Our target was a DNA-binding protein from Geobacteraceae.

Target sequence: MKPETVEWVDKADADLDTAKREVAIVESPNYDAVCFHSQQCAEKYLKAVMVEDGLRVPRIHDLEALLNLLTSQHPELQKVIHLARILSAMAVEVRYPGMTADEDDAEESVRAAVAIREVVRVVFGC

Starting minibinder: SSSSSAREIRERLERQERRLNRLRAEDSGADEDENIVYNFLARRLERFAKLDREDPDARELVEYKERLFLKLLEYLAEELERRRHHHHQ

Every structure and binding outcome that follows was predicted by computer, and none was measured in an experiment.

## Variant 1: p.Leu61Trp

Predictions placed the binder mutation p.Leu61Trp far below the template, our best design so far, which here was the starting one. Leu61, on the binder's third helix, had rested against target Tyr96 and Met99. With tryptophan, the binder could not be placed reliably on the target. Perhaps the large, rigid ring did not fit where leucine had.

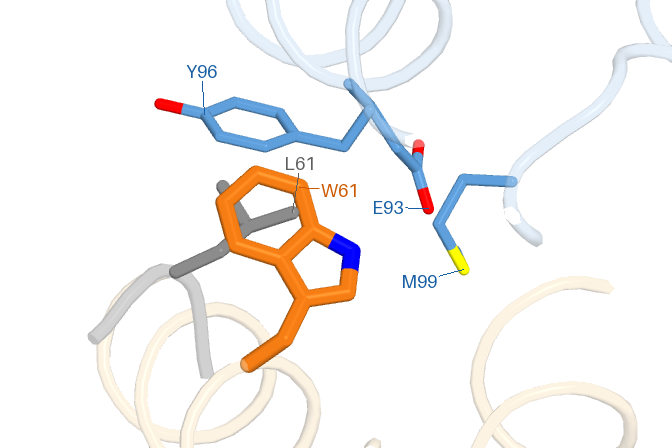
The p.Leu61Trp site, with the old side chain in gray, the new one in orange, and target Glu93, Tyr96 and Met99 in blue. Here and below, any dashes link polar atoms that lie close in one sampled model; the text goes by what most predictions agree on, which may be fewer bonds.

## Variant 2: p.Lys65Ile, p.Lys71Arg, p.Leu72Lys

Judged against the template, the variant with p.Lys65Ile, p.Lys71Arg and p.Leu72Lys had a far looser predicted hold. Binder Lys65 had touched target Glu93, binder Lys71 had paired with target Glu64 near target Arg85, and binder Leu72 had covered target His82 and Ile86. No dependable arrangement emerged. Putting a charge against that isoleucine was a plausible cost, but we could not separate the three mutations.

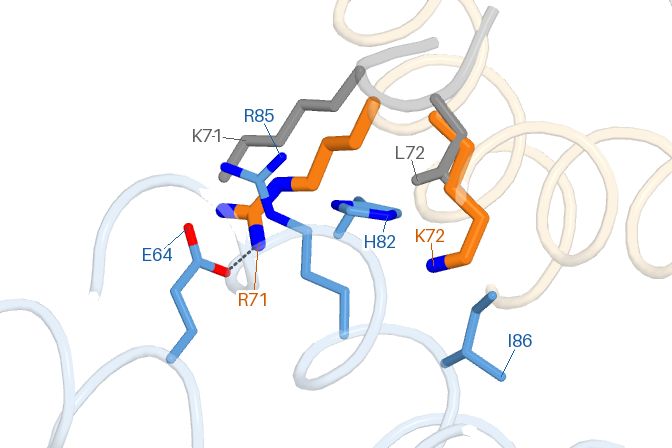
Mutations p.Leu72Lys and p.Lys71Arg beside target Glu64, His82, Arg85 and Ile86.

## Variant 3: p.Asn39Arg, p.Lys71Trp

When p.Asn39Arg and p.Lys71Trp were introduced, the modelled complex was weaker. Asn39, on the binder's second helix, had hydrogen-bonded to target Glu108, and binder Lys71 had formed a salt bridge with target Glu64. Both replacements were bulkier, and tryptophan could not supply that bridge, but the new geometry was too uncertain to show what mattered.

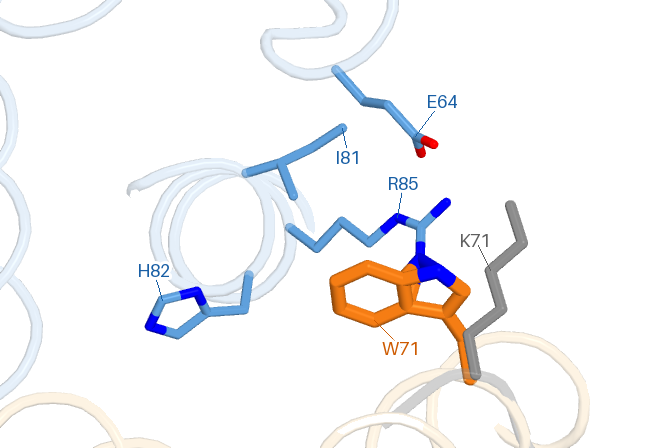
Mutation p.Lys71Trp among target Glu64, Ile81, His82 and Arg85.

## Variant 4: p.Arg43Gly, p.Leu68Met, p.Leu72Val

The calculation put p.Arg43Gly, p.Leu68Met and p.Leu72Val, taken together, far below the template. Binder Arg43 had lain against target Asp104 and paired with target Asp105, while the two leucines had met target Arg85, His82 and Ile86. There was no trustworthy complex to inspect. Glycine removed a positive charge facing an acidic patch, and it tends to destabilize helices, although either leucine replacement could also have contributed.

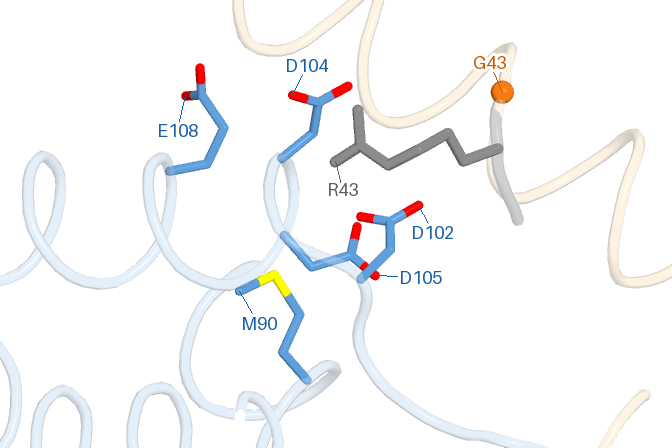
Mutation p.Arg43Gly opposite target Met90, Asp102, Asp104, Asp105 and Glu108.

## Variant 5: p.Leu68Tyr, p.Leu72Met

With p.Leu68Tyr and p.Leu72Met, the expected grip on the target was looser than the template's. Binder Leu68 had leaned on target Arg85, and binder Leu72 on target His82 and Ile86. The binder's placement again became uncertain. Both replacements were largely hydrophobic, so shape may have mattered at one or both sites.

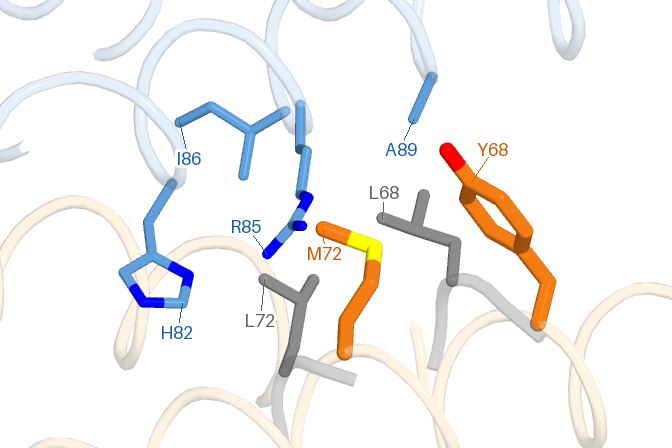
Mutations p.Leu72Met and p.Leu68Tyr with target His82, Arg85, Ile86 and Ala89.

## Variant 6: p.Ile36Leu, p.Lys65Gly

Introducing p.Ile36Leu and p.Lys65Gly made the predicted complex tighter. Binder Leu36 kept isoleucine's contacts with target Leu83 and Arg111 and also reached target Glu108, whereas binder Gly65 gave up lysine's contact with target Glu93.

The effects spread. Binder Glu32, Arg47 and Asp57 gained contacts with target Arg111, Met99 and Tyr96, respectively, while binder Asp33 and Asn39 lost theirs. That suggested a resettling of the interface, for which neither mutation could take sole credit. Both entered the template.

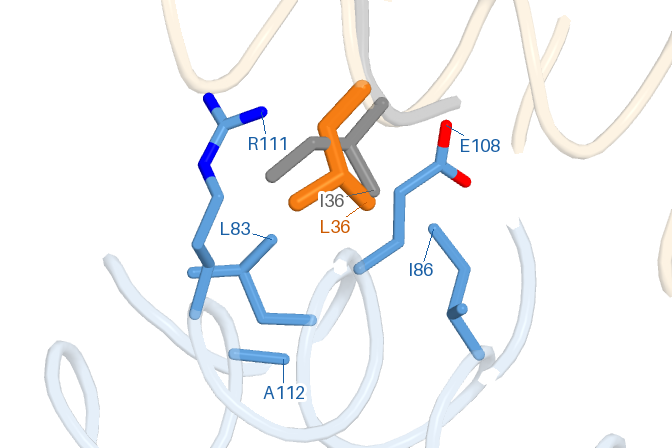
Mutation p.Ile36Leu near target Leu83, Ile86, Glu108 and Arg111.

## Variant 7: p.Lys71Val

In predicted binding, p.Lys71Val came out level with the template. Binder Lys71 had been in a mixed position, attracted to target Glu64 but close to the positive charge of target Arg85. Valine removed both effects and still touched the arginine, so the loss and the relief may have cancelled. The template kept its lysine.

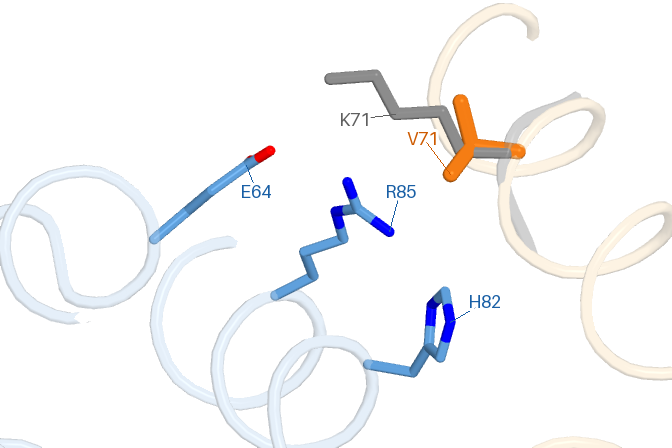
Mutation p.Lys71Val beside target Glu64, His82 and Arg85.

## Variant 8: p.Phe40Ile, p.Arg43Lys

Compared with the template, the p.Phe40Ile and p.Arg43Lys variant was predicted to hold on far more loosely. Binder Phe40 had covered the hydrophobic target residues Ile86 and Met90, and binder Arg43 had bridged target Asp105 and Glu108. No clear binding mode remained. Isoleucine offers less surface than phenylalanine, and lysine spans neighboring acids less readily than arginine, so at this point either was a suspect.

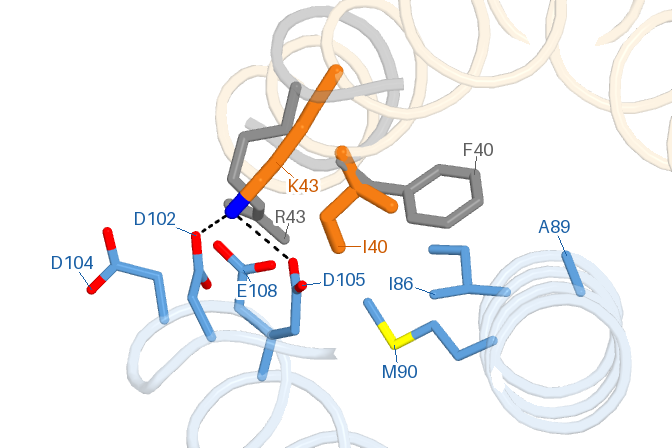
Mutations p.Arg43Lys and p.Phe40Ile facing target Ile86, Met90, Asp104, Asp105 and Glu108.

## Variant 9: p.Arg47Lys, p.Ala58His, p.Lys71Ile

When p.Arg47Lys, p.Ala58His and p.Lys71Ile went in together, the computed complex was tighter. Binder Lys47 still touched target Met99 and paired with target Asp105, but exchanged a salt bridge to target Asp102 for a hydrogen bond to the backbone of target Thr100. Binder His58 bonded to the backbone of target Pro97, where alanine had simply touched target Tyr96. Binder Ile71 lay against target Arg85 with no charge to repel it.

Binder Asp33 and Asn39 also recovered their contacts. The new backbone bonds offered a reasonable explanation, though neither was tested alone. All three mutations were carried forward.

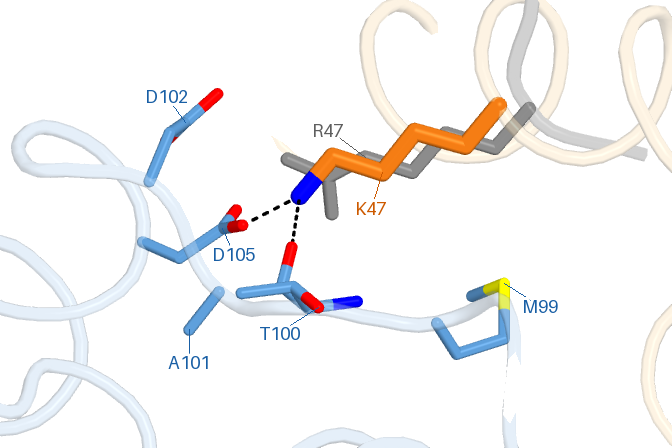
Mutation p.Arg47Lys alongside target Met99, Thr100, Asp102 and Asp105.

## Variant 10: p.Phe48Tyr

Modelling placed p.Phe48Tyr above the template. Binder Phe48 had rested on target Met99; tyrosine instead lay against target Glu93 and hydrogen-bonded to it. The added hydroxyl, a good partner for a carboxylate, probably explained the gain. Binder Tyr64 also met target Ala89, although contacts from binder Glu32, Asn39 and Lys47 dropped away. Tyrosine joined the template.

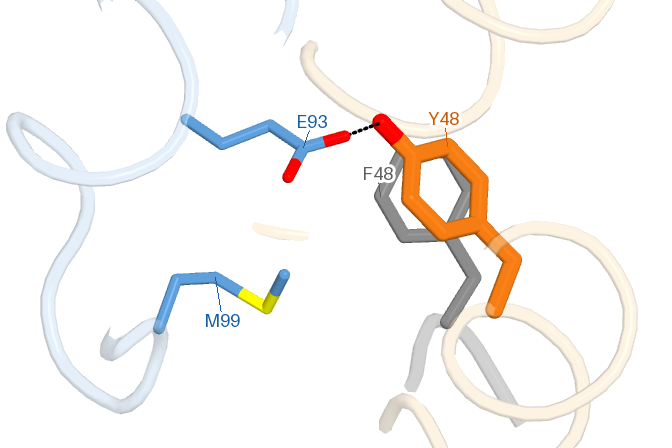
Mutation p.Phe48Tyr with target Glu93 and Met99.

## Variant 11: p.Arg44Trp, p.Leu72Gln

Set against the template, the variant carrying p.Arg44Trp and p.Leu72Gln had a far looser computed hold. Binder Arg44 had lain across target Met90 and formed salt bridges with target Glu93 and Asp105; tryptophan merely grazed the glutamate. Binder Gln72 made hydrogen bonds to target Arg85 and the backbone of target His82, but lost leucine's contact with target Ile86. Apparently the new bonds could not repay the lost charge pairing, the lost hydrophobic contact, or both.

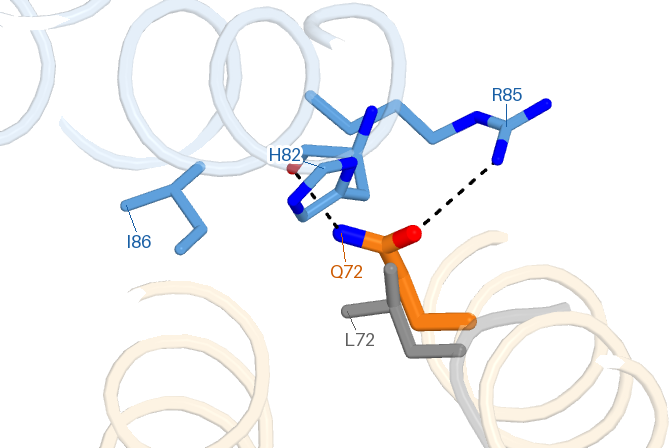
Mutation p.Leu72Gln beside target His82, Arg85 and Ile86.

## Variant 12: p.Glu14Arg

With p.Glu14Arg introduced, predicted binding was essentially no different. This position sat on the binder's first helix, where neither side chain made lasting contact with the target. Presumably that was why even a charge reversal mattered so little. The template stayed as it was.

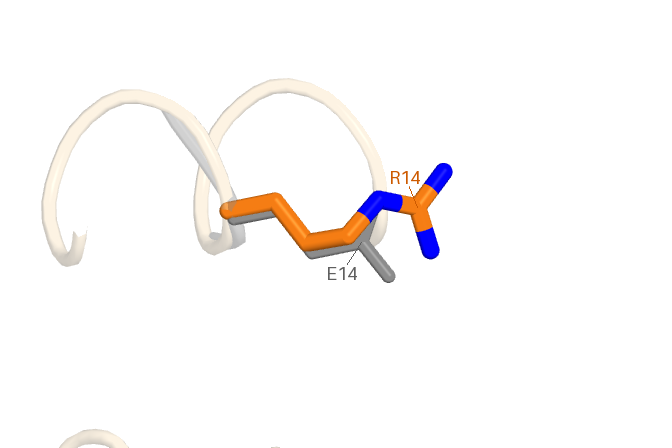
Mutation p.Glu14Arg, with no target residue near enough to draw.

## Variant 13: p.Asp57Gly

The prediction for p.Asp57Gly stood about level with the template. Binder Asp57 had rested against target Tyr96, which glycine only brushed. That contact therefore seemed to contribute little, and the mutation was not kept.

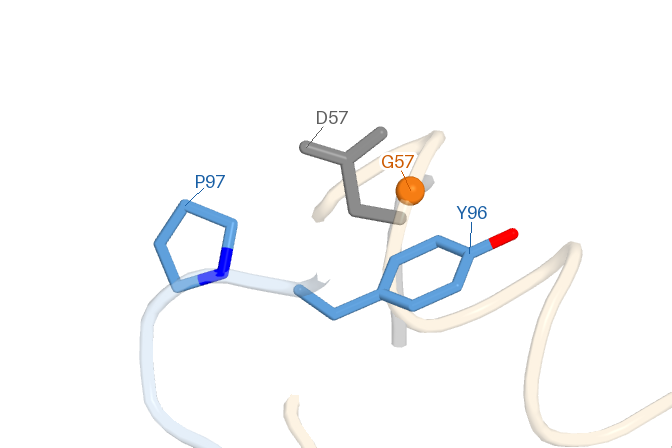
Mutation p.Asp57Gly next to target Tyr96 and Pro97.

## Variant 14: p.Asp33Asn

Judged against the template, the modelled hold of p.Asp33Asn was neither firmer nor looser. Aspartate and asparagine are similar in size, and both touched target Leu83, a nonpolar partner that presumably had no use for the charge. Aspartate stayed.

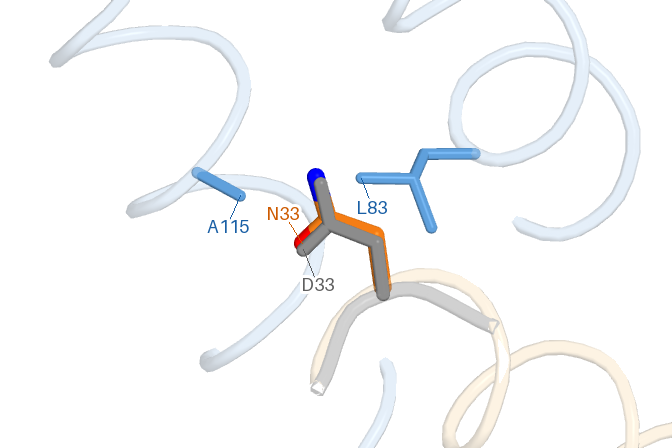
Mutation p.Asp33Asn near target Leu83 and Ala115.

## Variant 15: p.Leu61Val

When p.Leu61Val was introduced, the predicted complex was weaker. Binder Leu61 had reached target Glu93, Tyr96 and Met99, but the shorter valine reached only the tyrosine, and binder Tyr64 lost touch with target Ala89. Recall that tryptophan had also fared badly here. With a larger and a smaller residue both losing ground, leucine looked like the size this site preferred, and it remained.

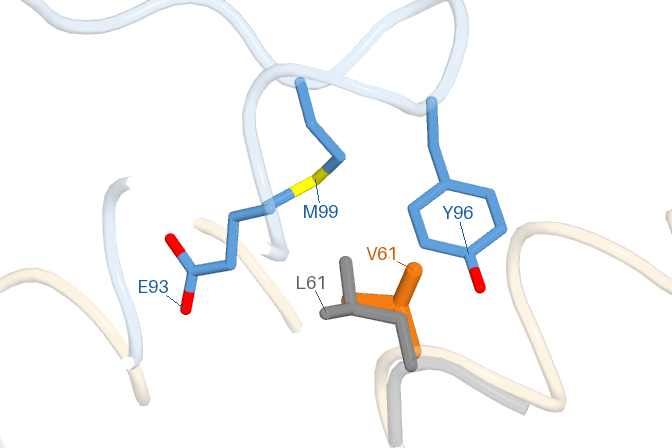
Mutation p.Leu61Val among target Glu93, Tyr96 and Met99.

## Variant 16: p.Phe40Ile

On its own, p.Phe40Ile was computed to be level with the template. Isoleucine preserved the contacts with target Ile86 and Met90 and exchanged target Ala89 for target Glu108, so an aromatic ring seemed dispensable. The mutation was not kept, but it shed light on variant 8. Suspicion there shifted toward p.Arg43Lys or the combination, with the caveat that the template had changed in between.

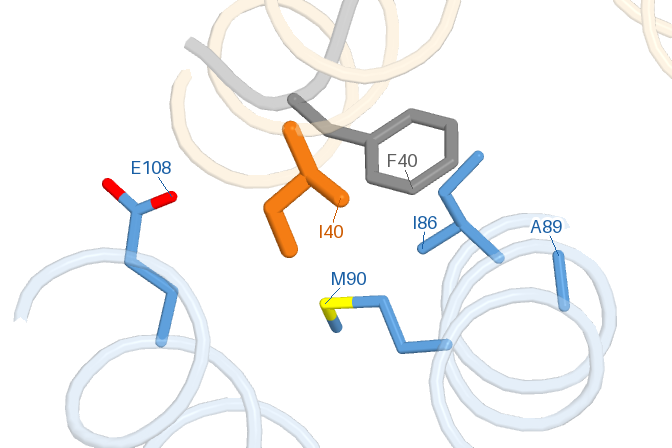
Mutation p.Phe40Ile opposite target Ile86, Ala89, Met90 and Glu108.

## Variant 17: p.Asp57Ser, p.Tyr75Arg

Relative to the template, p.Asp57Ser with p.Tyr75Arg gave a far looser predicted grip. Binder Ser57 scarcely reached target Tyr96 and Pro97. Binder Arg75 still touched target His82, as tyrosine had, but brought a positive charge close to target Arg85. Binder His58 lost its backbone bond, and binder Tyr48 and Leu68 lost packing. Since glycine had been tolerated at binder position 57, repulsion from the new arginine was the likelier cause.

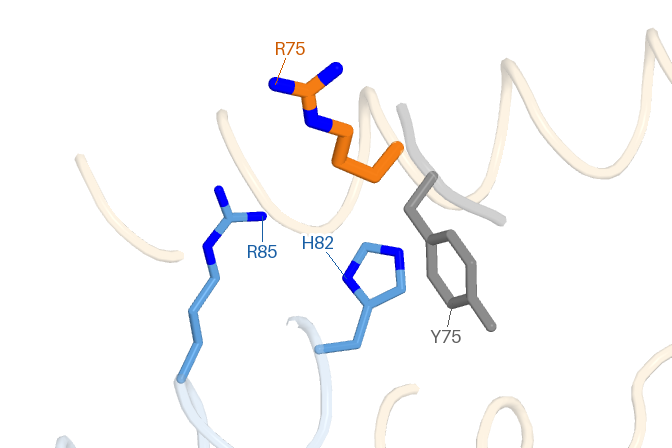
Mutation p.Tyr75Arg beside target His82 and Arg85.

## Variant 18: p.Arg44Lys

Introducing p.Arg44Lys tightened the modelled complex. Lysine retained arginine's contact with target Met90 and its salt bridges to target Glu93 and Asp105. Nearby, binder Lys47 gave up a pairing with target Asp102, seen in this template, for one with target Glu93, and regained target Met99. The slimmer side chain may have let its neighbor settle more favorably. The mutation entered the template.

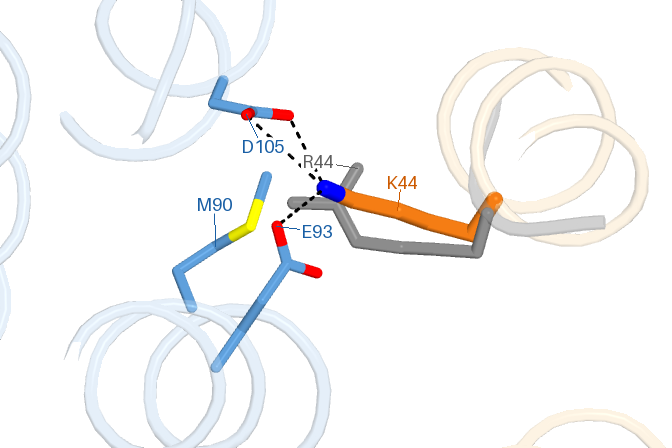
Mutation p.Arg44Lys facing target Met90, Glu93 and Asp105.

## Variant 19: p.Asp33Asn

Tried on the updated template, p.Asp33Asn was again predicted to be level with it. Either side chain touched target Leu83, reinforcing the impression that this charge was unimportant. The mutation was left out.

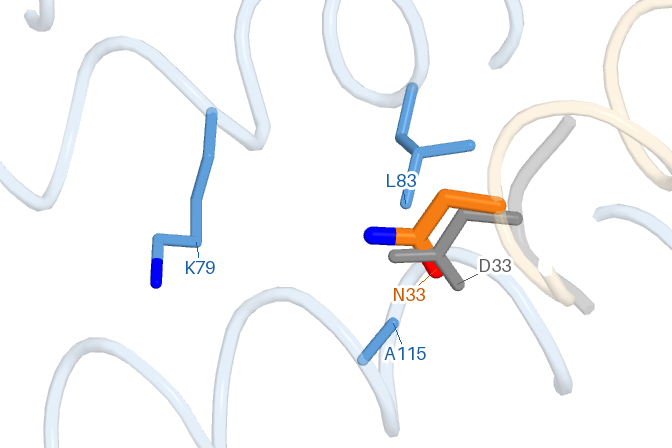
Mutation p.Asp33Asn with target Lys79, Leu83 and Ala115.

## What the predictions favored

The best design overall was variant 18, predicted to bind far better than the start. It carried p.Ile36Leu, p.Arg44Lys, p.Arg47Lys, p.Phe48Tyr, p.Ala58His, p.Lys65Gly and p.Lys71Ile.

Final sequence: SSSSSAREIRERLERQERRLNRLRAEDSGADEDENLVYNFLARKLEKYAKLDREDPDHRELVEYGERLFLILLEYLAEELERRRHHHHQ

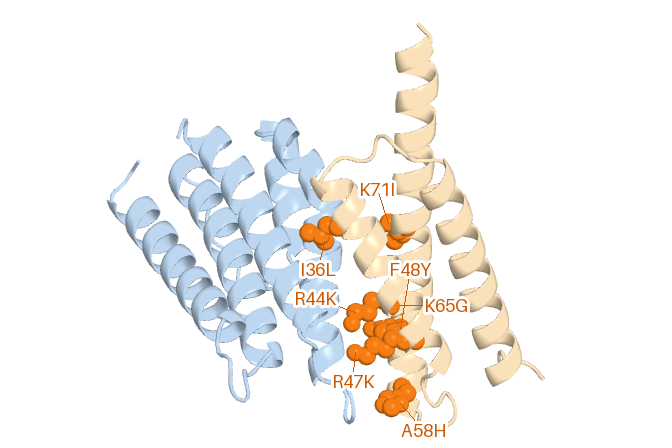
The whole final complex, with the target in pale blue, the binder in pale orange, and side chains that differ from the start as orange spheres.

So what did this target want? First, the predictions favored positive side chains on the binder's second helix, facing target Glu93, Asp102, Asp105 and Glu108. The best combination was binder Arg43, Lys44 and Lys47, with binder Tyr48 adding a hydrogen bond. Variants that replaced binder Arg43 or removed the charge at binder position 44 fell sharply, though always alongside other mutations.

Second, they favored well-fitted hydrophobic residues. Binder Leu36, Val37 and Phe40 covered the patch formed by target Leu83, Ile86 and Met90, with isoleucine an acceptable substitute for the phenylalanine. Against target Tyr96 and Met99, binder Leu61 outperformed both valine and tryptophan. Binder Leu68 and Leu72 also looked worth keeping, since every combination that altered them lost ground.

Finally, the favored design offered a hydrogen bond from binder His58 to the target's loop backbone, and met target Arg85 and His82 with the uncharged binder residues Ile71 and Tyr75. The things to avoid, as far as the predictions went, were a positive charge at binder position 75, a polar residue at binder position 72, a change of size at binder position 61, and any loss of positive charge opposite the target's acidic patch.